The target is an ABC transporter ATPase from Gemmatimonadota.

Target sequence: MPSVPFDTLPDDARLWVFASAEPLDGEQSARLLHEVDAFLATWAAHGDPLRAGRDWRDDRFLAVGVDQSTAGASGCSIDGLFRRLQALEPALGTSLLGGAGRVYWRDAAGRVQAAPRPDARAHAARGAWGPDSPVFDLGVTTAGEWRRRFERPARDSWHAALL

Starting minibinder sequence: NILIKKIIKIMEEQGISDYWIFQRLYKLLKKAYKNKYKINKKQKKKLIDSLEDYKYKRKYFFKDEPELKELDELIEKLLKELRKQ

Predicted structure:
């Protein structure tokens, strides 16, 4: 079963988000998405193909979603996804899986900024971002959350605790 | 459930209940605790999925965090317990 277009996934599709420390250029993005699409084309749990799609935003954020109505991801299938992305990091020259404490926001110029949690707090104290600033919630777990709540004002996110 | 309460306590003590990588799991556990561990099929599946995601996020994002070893063990126990039901 090949991958499906992300927009066909139901809102309750199970979702994982991966975020690059730095924006990817066109060549890096094309390489990443090519490898992800190849992986999803044969992705399966217990021999059953998974209905999976991916989305790519802001040259930073990869979402992989699975419609679990026919087959659900297994531990081995999830490990396979993470392992494939980990293996790509050297070739891309970026971290997709590192920096679990990184915080992402959109600055006044519309650019996506990233910093470790303590540094993000310091940037907020200096006024670089605040309650009305768009922030990116990497903790979303469904396609519906990704579509509607991934990017939202900091006051409406766990990011408010950093202010 | 003794496992859920213990897991919540460790997540709070380690200061990870507010981290995006663990926040959804933490919220699901708190909800289960408040409901006296009465969870329906849909809630149980969400909890199982979130416990699985903890395992792989922990493996790939937090590889060398020995302070979380006890939490890892309790998460695995809870996952096994929920799958038996």
């Amino acid at each position: 079963m090949p991958s499906v277009p992300f927009d066909t996934l139901p809102d309750d599709a199970r979702l994982w988000v991966f975020a690059s420390a730095e924006p990817l250029d066109g060549e890096q993005s094309a390489r990443l998405l090519h490898e992800v699409d190849a992986f999803l084309a044969t992705w399966a749990a217990h021999g059953d193909p998974l209905r999976a799609g991916r989305d790519w935003r802001d040259d930073r954020f990869l979402a992989v979603g699975v419609d679990q109505s026919t087959a659900g991801a297994s531990g081995c299938s999830i490990d396979g996804l993470f392992r494939r992305l980990q293996a790509l990091e050297p070739a891309l020259g970026t971290s997709l899986l590192g920096g679990a404490g990184r915080v992402y926001w959109r600055d006044a110029a519309g650019r996506v900024q990233a910093a470790p949690r303590p540094d993000a707090r310091a940037h907020a104290a200096r006024g670089a971002w605040g309650p009305d600033s768009p922030v990116f919630d990497l903790g979303v777990t469904t396609a519906g959350e990704w579509r509607r709540r991934f990017e939202r004002p900091a006051r409406d996110s766990w990011h408010a605790a950093l202010l | 459930n003794i496992l859920i309460k213990k897991i919540i306590k460790i997540m709070e003590e380690q200061g990870i209940s507010d981290y995006w990588i663990f926040q959804r799991l933490y919220k699901l556990l708190k909800k289960a605790y408040k409901n006296k561990y009465k969870i329906n099929k849909k809630q149980k599946k969400k909890l199982i999925d979130s416990l699985e995601d903890y395992k792989y996020k922990r493996k790939y994002f937090f590889k060398d965090e020995p302070e979380l070893k006890e939490l890892d063990e309790l998460i695995e126990k809870l996952l096994k317990e929920l799958r038996k039901q």

Nothing here is measured in a lab: structures and outcomes alike are computed predictions.

Q: What's the binding outcome of the binder mutations E52K and F61Q?

A: A predicted reduction, so the starting design stays the parent, the best design so far. In binder helix 3, E52 forms a salt bridge with target R14, which the like-charged lysine only grazes. Glutamine keeps F61's contacts with target F82 and L97 but loses A100, and may be too polar for this patch.

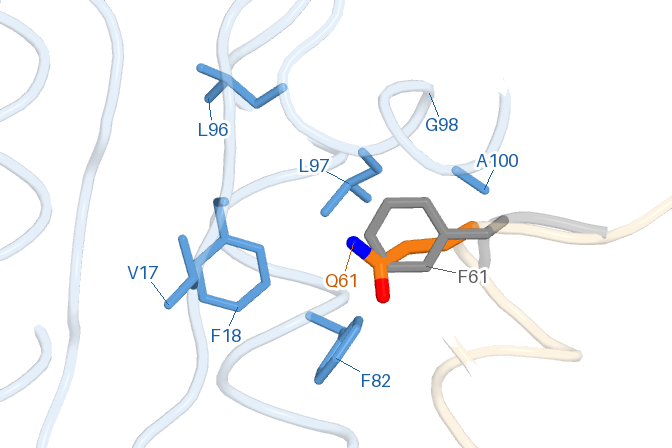
F61Q near target F82, L97 and A100, with the old side chain gray, the new one orange and target residues blue. Dashes in these pictures mark polar contacts in a single prediction; the discussion ignores those that don't recur across predictions.

Q: Would ordering D53L with K63E give me a better binder than I have now?

A: No, a far worse one is predicted, with no reliable placement on the target. Leucine cannot replace D53's salt bridge to target R14 or its hydrogen bond to W16. That seems the likelier cause, since binder K63 only brushes target Q86.

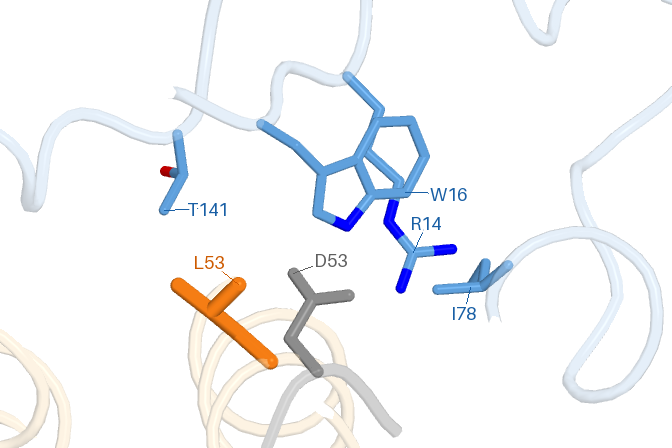
D53L beside target R14 and W16.

Q: Do E52L and K59R make this a weaker binder of the target?

A: Yes, much weaker in the prediction, which finds no convincing bound arrangement. Leucine removes E52's salt bridge to target R14. Arginine could in principle preserve K59's bridge to target D79, so suspicion leans toward the lost acid.

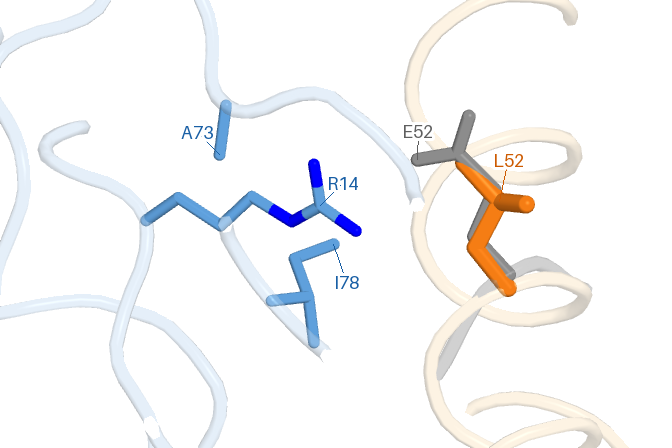
E52L, overlaid on the parent's pose, near target R14, A73 and I78.

Q: Can you tell me whether E52W with F62V damages the interface?

A: Yes, predicted binding suffers badly, and the binder's position becomes uncertain. A bulky, neutral ring replaces the acid facing target R14, while valine shortens a loop side chain that rests against target A100. Either could contribute.

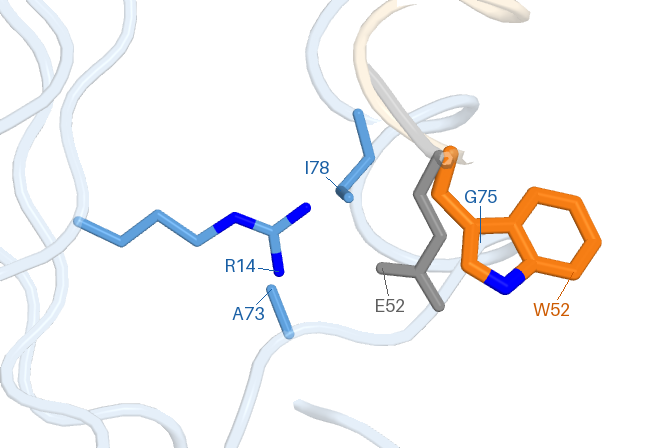
E52W near target R14, A73 and I78.

Q: Is a variant with Y19F, Q23R and K45M something I'd regret ordering?

A: Probably; predicted binding gets much worse. Binder F19 still lies against target R117, R23 makes firmer contact with target W158, and M45 gives up a marginal touch on target Q68. These shifts hardly explain the drop, though elsewhere binder R24 loses its bridge to target D137 and D49 its hydrogen bond to target Q68.

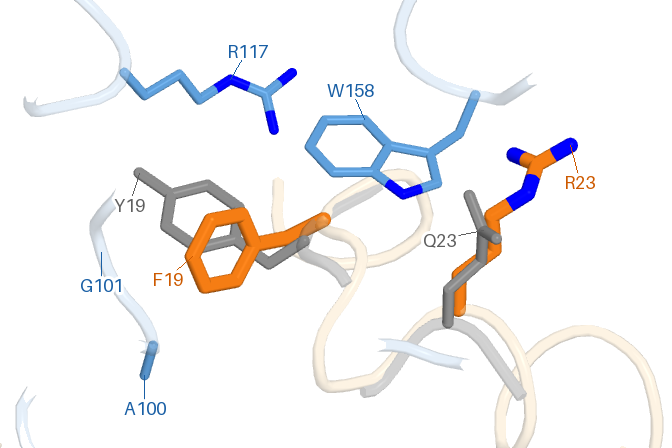
Y19F and Q23R near target R117 and W158.

Q: Should I expect W20Y with K57Y to leave binding intact, or change it?

A: Expect a change for the worse. Binder loop residue W20 hydrogen-bonds to the backbone of target A100 and nestles against A100, L138, G139 and W158. The smaller tyrosine keeps L138 and W158 and reaches target R102, but loses the hydrogen bond. Binder Y57 gains packing against target F82, apparently too little to compensate.

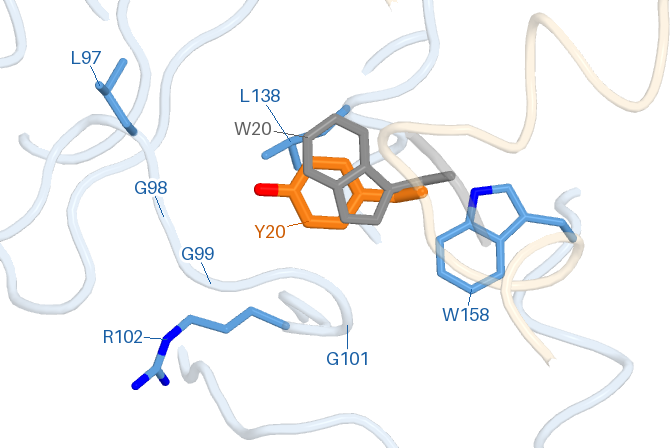
W20Y among target R102, L138 and W158.

Q: What's the binding outcome of D18L, K57M and Y60D?

A: A large predicted reduction, with no dependable pose. Binder D18 and K57 scarcely reach the target, but Y60 hydrogen-bonds to target D79 and also contacts F82, R83, Q86 and L97. Aspartate removes that ring and brings a negative charge toward D79, plausibly the main harm.

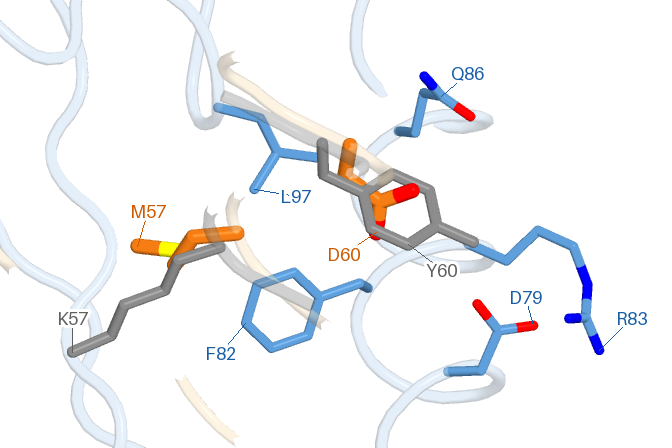
Y60D and K57M, overlaid on the parent's pose, near target D79, F82 and R83.

Q: Would ordering Y19E, R24Q and Y56F together give me a better binder?

A: No, a roughly equivalent one is predicted. Binder E19 gains a salt bridge to target R117, while Q24, in helix 2, loses the bridges to target D137 and E145. Binder F56 keeps tyrosine's packing without its hydrogen bond to the target G75 backbone. Gains and losses may cancel, or each may be small. The parent stays.

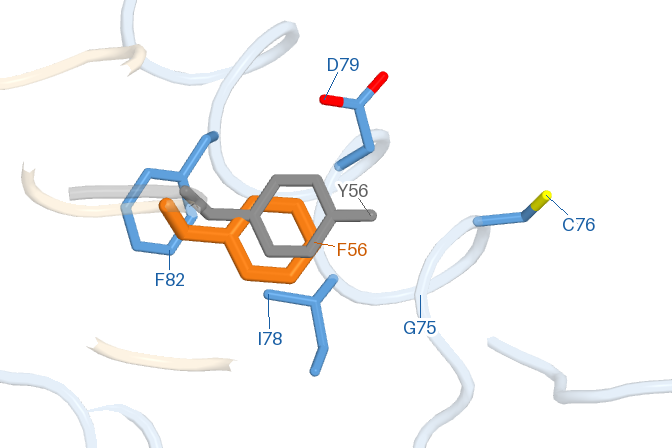
Y56F beside target G75, I78, D79 and F82.

Q: Do W20P and E70P make this a weaker binder?

A: Yes, it is predicted to be weaker. Binder P20 still meets target L138 and W158 but loses A100 and G139. Binder position 70 makes no lasting target contact, yet proline there could disturb helix 4, so the blame is unclear.

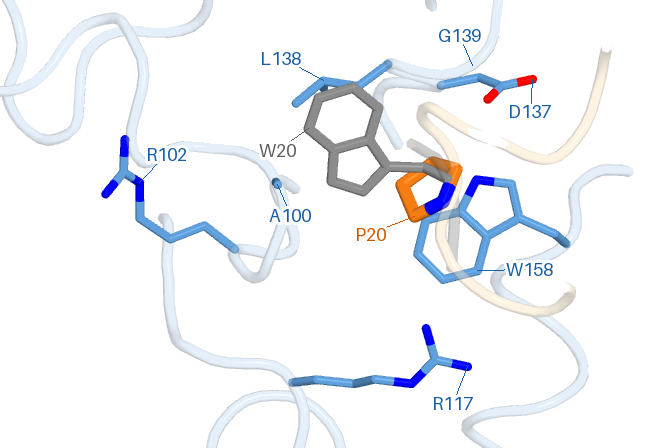
W20P near target A100, L138, G139 and W158.

Q: Can you tell me whether D49E, E52W and K59L damage the interface?

A: Yes, modelled binding suffers severely, and no trustworthy complex emerges. In the parent, D49 and E52 pair with target R14, and K59 with target D79. Lengthening one acid and removing the other two charges probably undoes this pairing along helix 3.

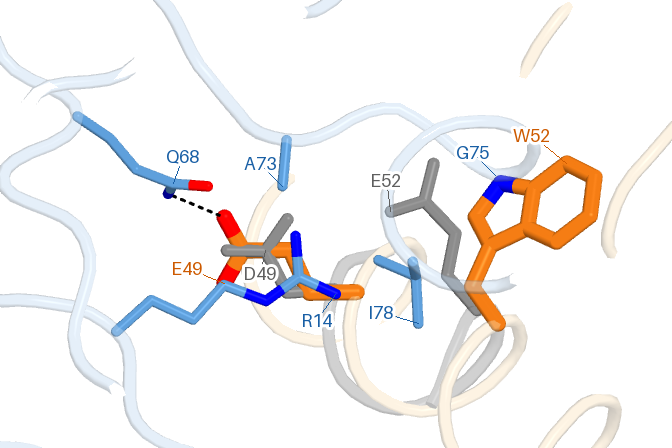
D49E and E52W near target R14 and Q68.

Q: Is W20P with Y60F something I'd regret ordering, binding-wise?

A: No, it improves predicted binding and becomes the parent. Binder P20 sits against target G101, L138 and W158, and its neighbor Y19 now reaches target A100. Binder F60 retains tyrosine's packing without the hydrogen bond to target D79. The contacts don't clearly explain the gain, but it suggests that E70P is the liability in the other W20P variant.

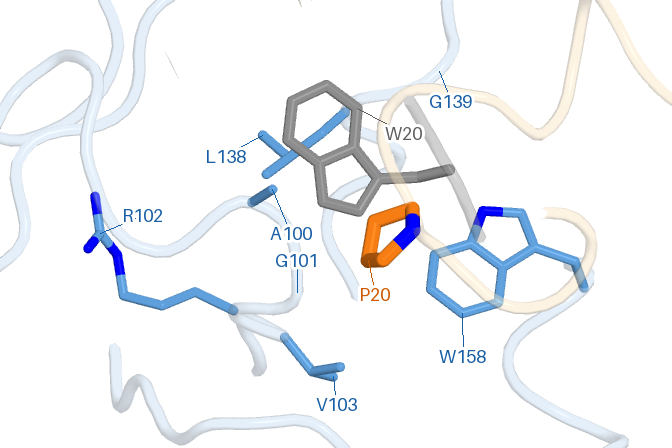
W20P beside target G101, L138 and W158.

Q: Should I expect Y19D with Y56I to leave binding intact, or change it?

A: Expect a change for the better; this variant is the new parent. Binder D19 trades contacts with target A100 and G101 for a salt bridge to R117. Binder I56 lets go of target G75 but still fits against I78, D79 and F82. Charge pairing, a more compact hydrophobic side chain, or both may help.

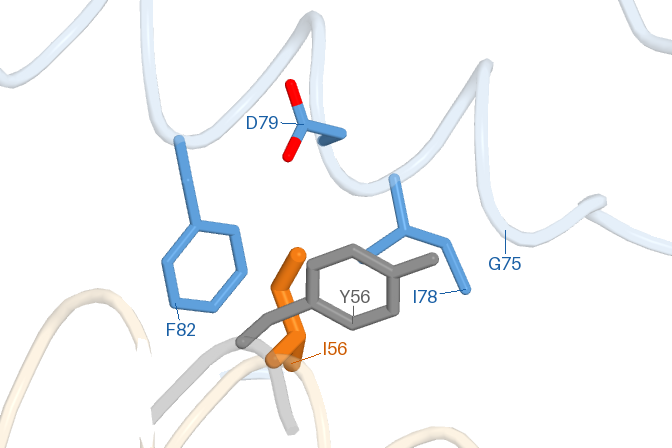
Y56I beside target G75, I78, D79 and F82.

Q: What's the binding outcome of R24N with D49N?

A: A large predicted reduction. Binder N24 keeps only target T141, losing the bridges to D137 and E145 and a hydrogen bond to the G139 backbone. Binder N49 still contacts target R14, but without the salt bridge, and its hydrogen bond to target Q68 disappears. Binder D19 also loses its bridge to target R117.

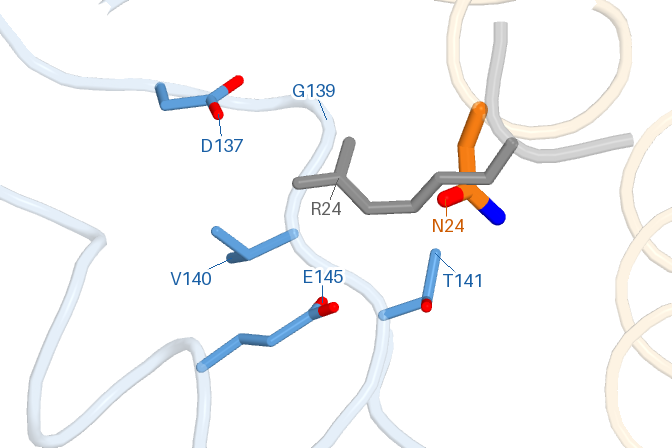
R24N near target D137, T141 and E145.

Q: Would ordering S17E, I21Y and F60Y give me a better binder than I have now?

A: Yes, a better one is predicted, and it becomes the parent. Binder Y21 keeps isoleucine's contact with target A100 and extends to L138, while Y60 restores the hydrogen bond to target D79. Binder position 17 has no consistent contact before or after. Either new interaction could account for the gain.

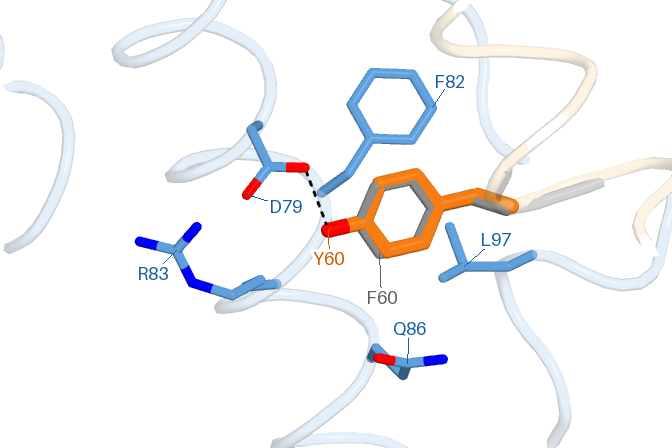
F60Y among target D79, F82, R83, Q86 and L97.

Q: Do R24N and K63P make this a weaker binder?

A: No, predicted binding is about unchanged, and the parent stays. Binder N24 again loses the bridges to target D137 and E145, and P63 drops a glancing contact with target Q86. This points to D49N as the costlier mutation in the earlier pair, although the parents differ.

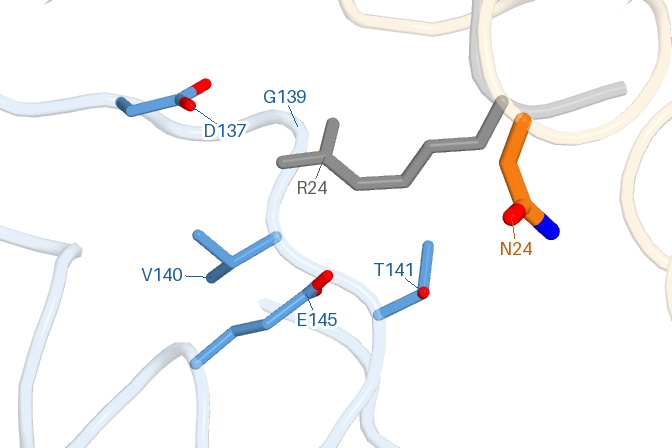
R24N beside target D137, G139, T141 and E145.

The best design carries S17E, Y19D, W20P, I21Y and Y56I, and is predicted to bind far better than the starting design.

Final sequence: NILIKKIIKIMEEQGIEDDPYFQRLYKLLKKAYKNKYKINKKQKKKLIDSLEDYKIKRKYFFKDEPELKELDELIEKLLKELRKQ

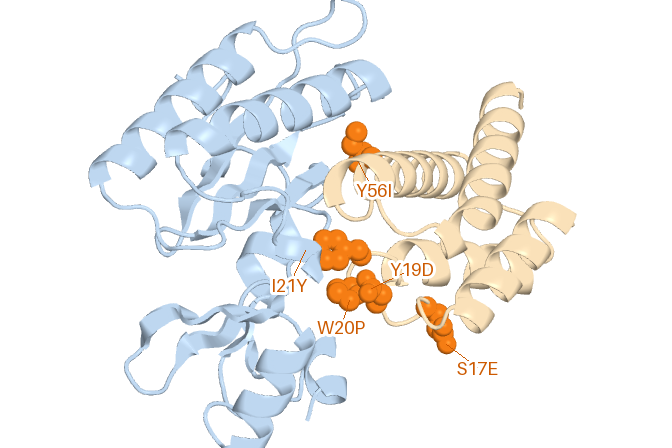
The final complex, with the target pale blue, the binder pale orange and side chains that differ from the start as orange spheres.

The predictions favor a binder anchored by helix 3, though every variant combines mutations, so individual roles are inferred. Acids at binder positions 49, 52 and 53 surround target R14, and K59 pairs with target D79. The patch around target F82 suits a hydrophobic residue at binder position 56 and aromatic rings at 60 and 61, with binder F62 against target A100.

In the binder's loop at 19 to 21, the favored combination is an acid facing target R117, proline against target W158, and tyrosine across target A100 and L138. Binder R24 appears replaceable despite its salt bridges. The predictions argue against neutralizing or reversing the acids around target R14, exchanging the binder's rings at 60 and 61 for smaller polar side chains, and putting proline inside helix 4.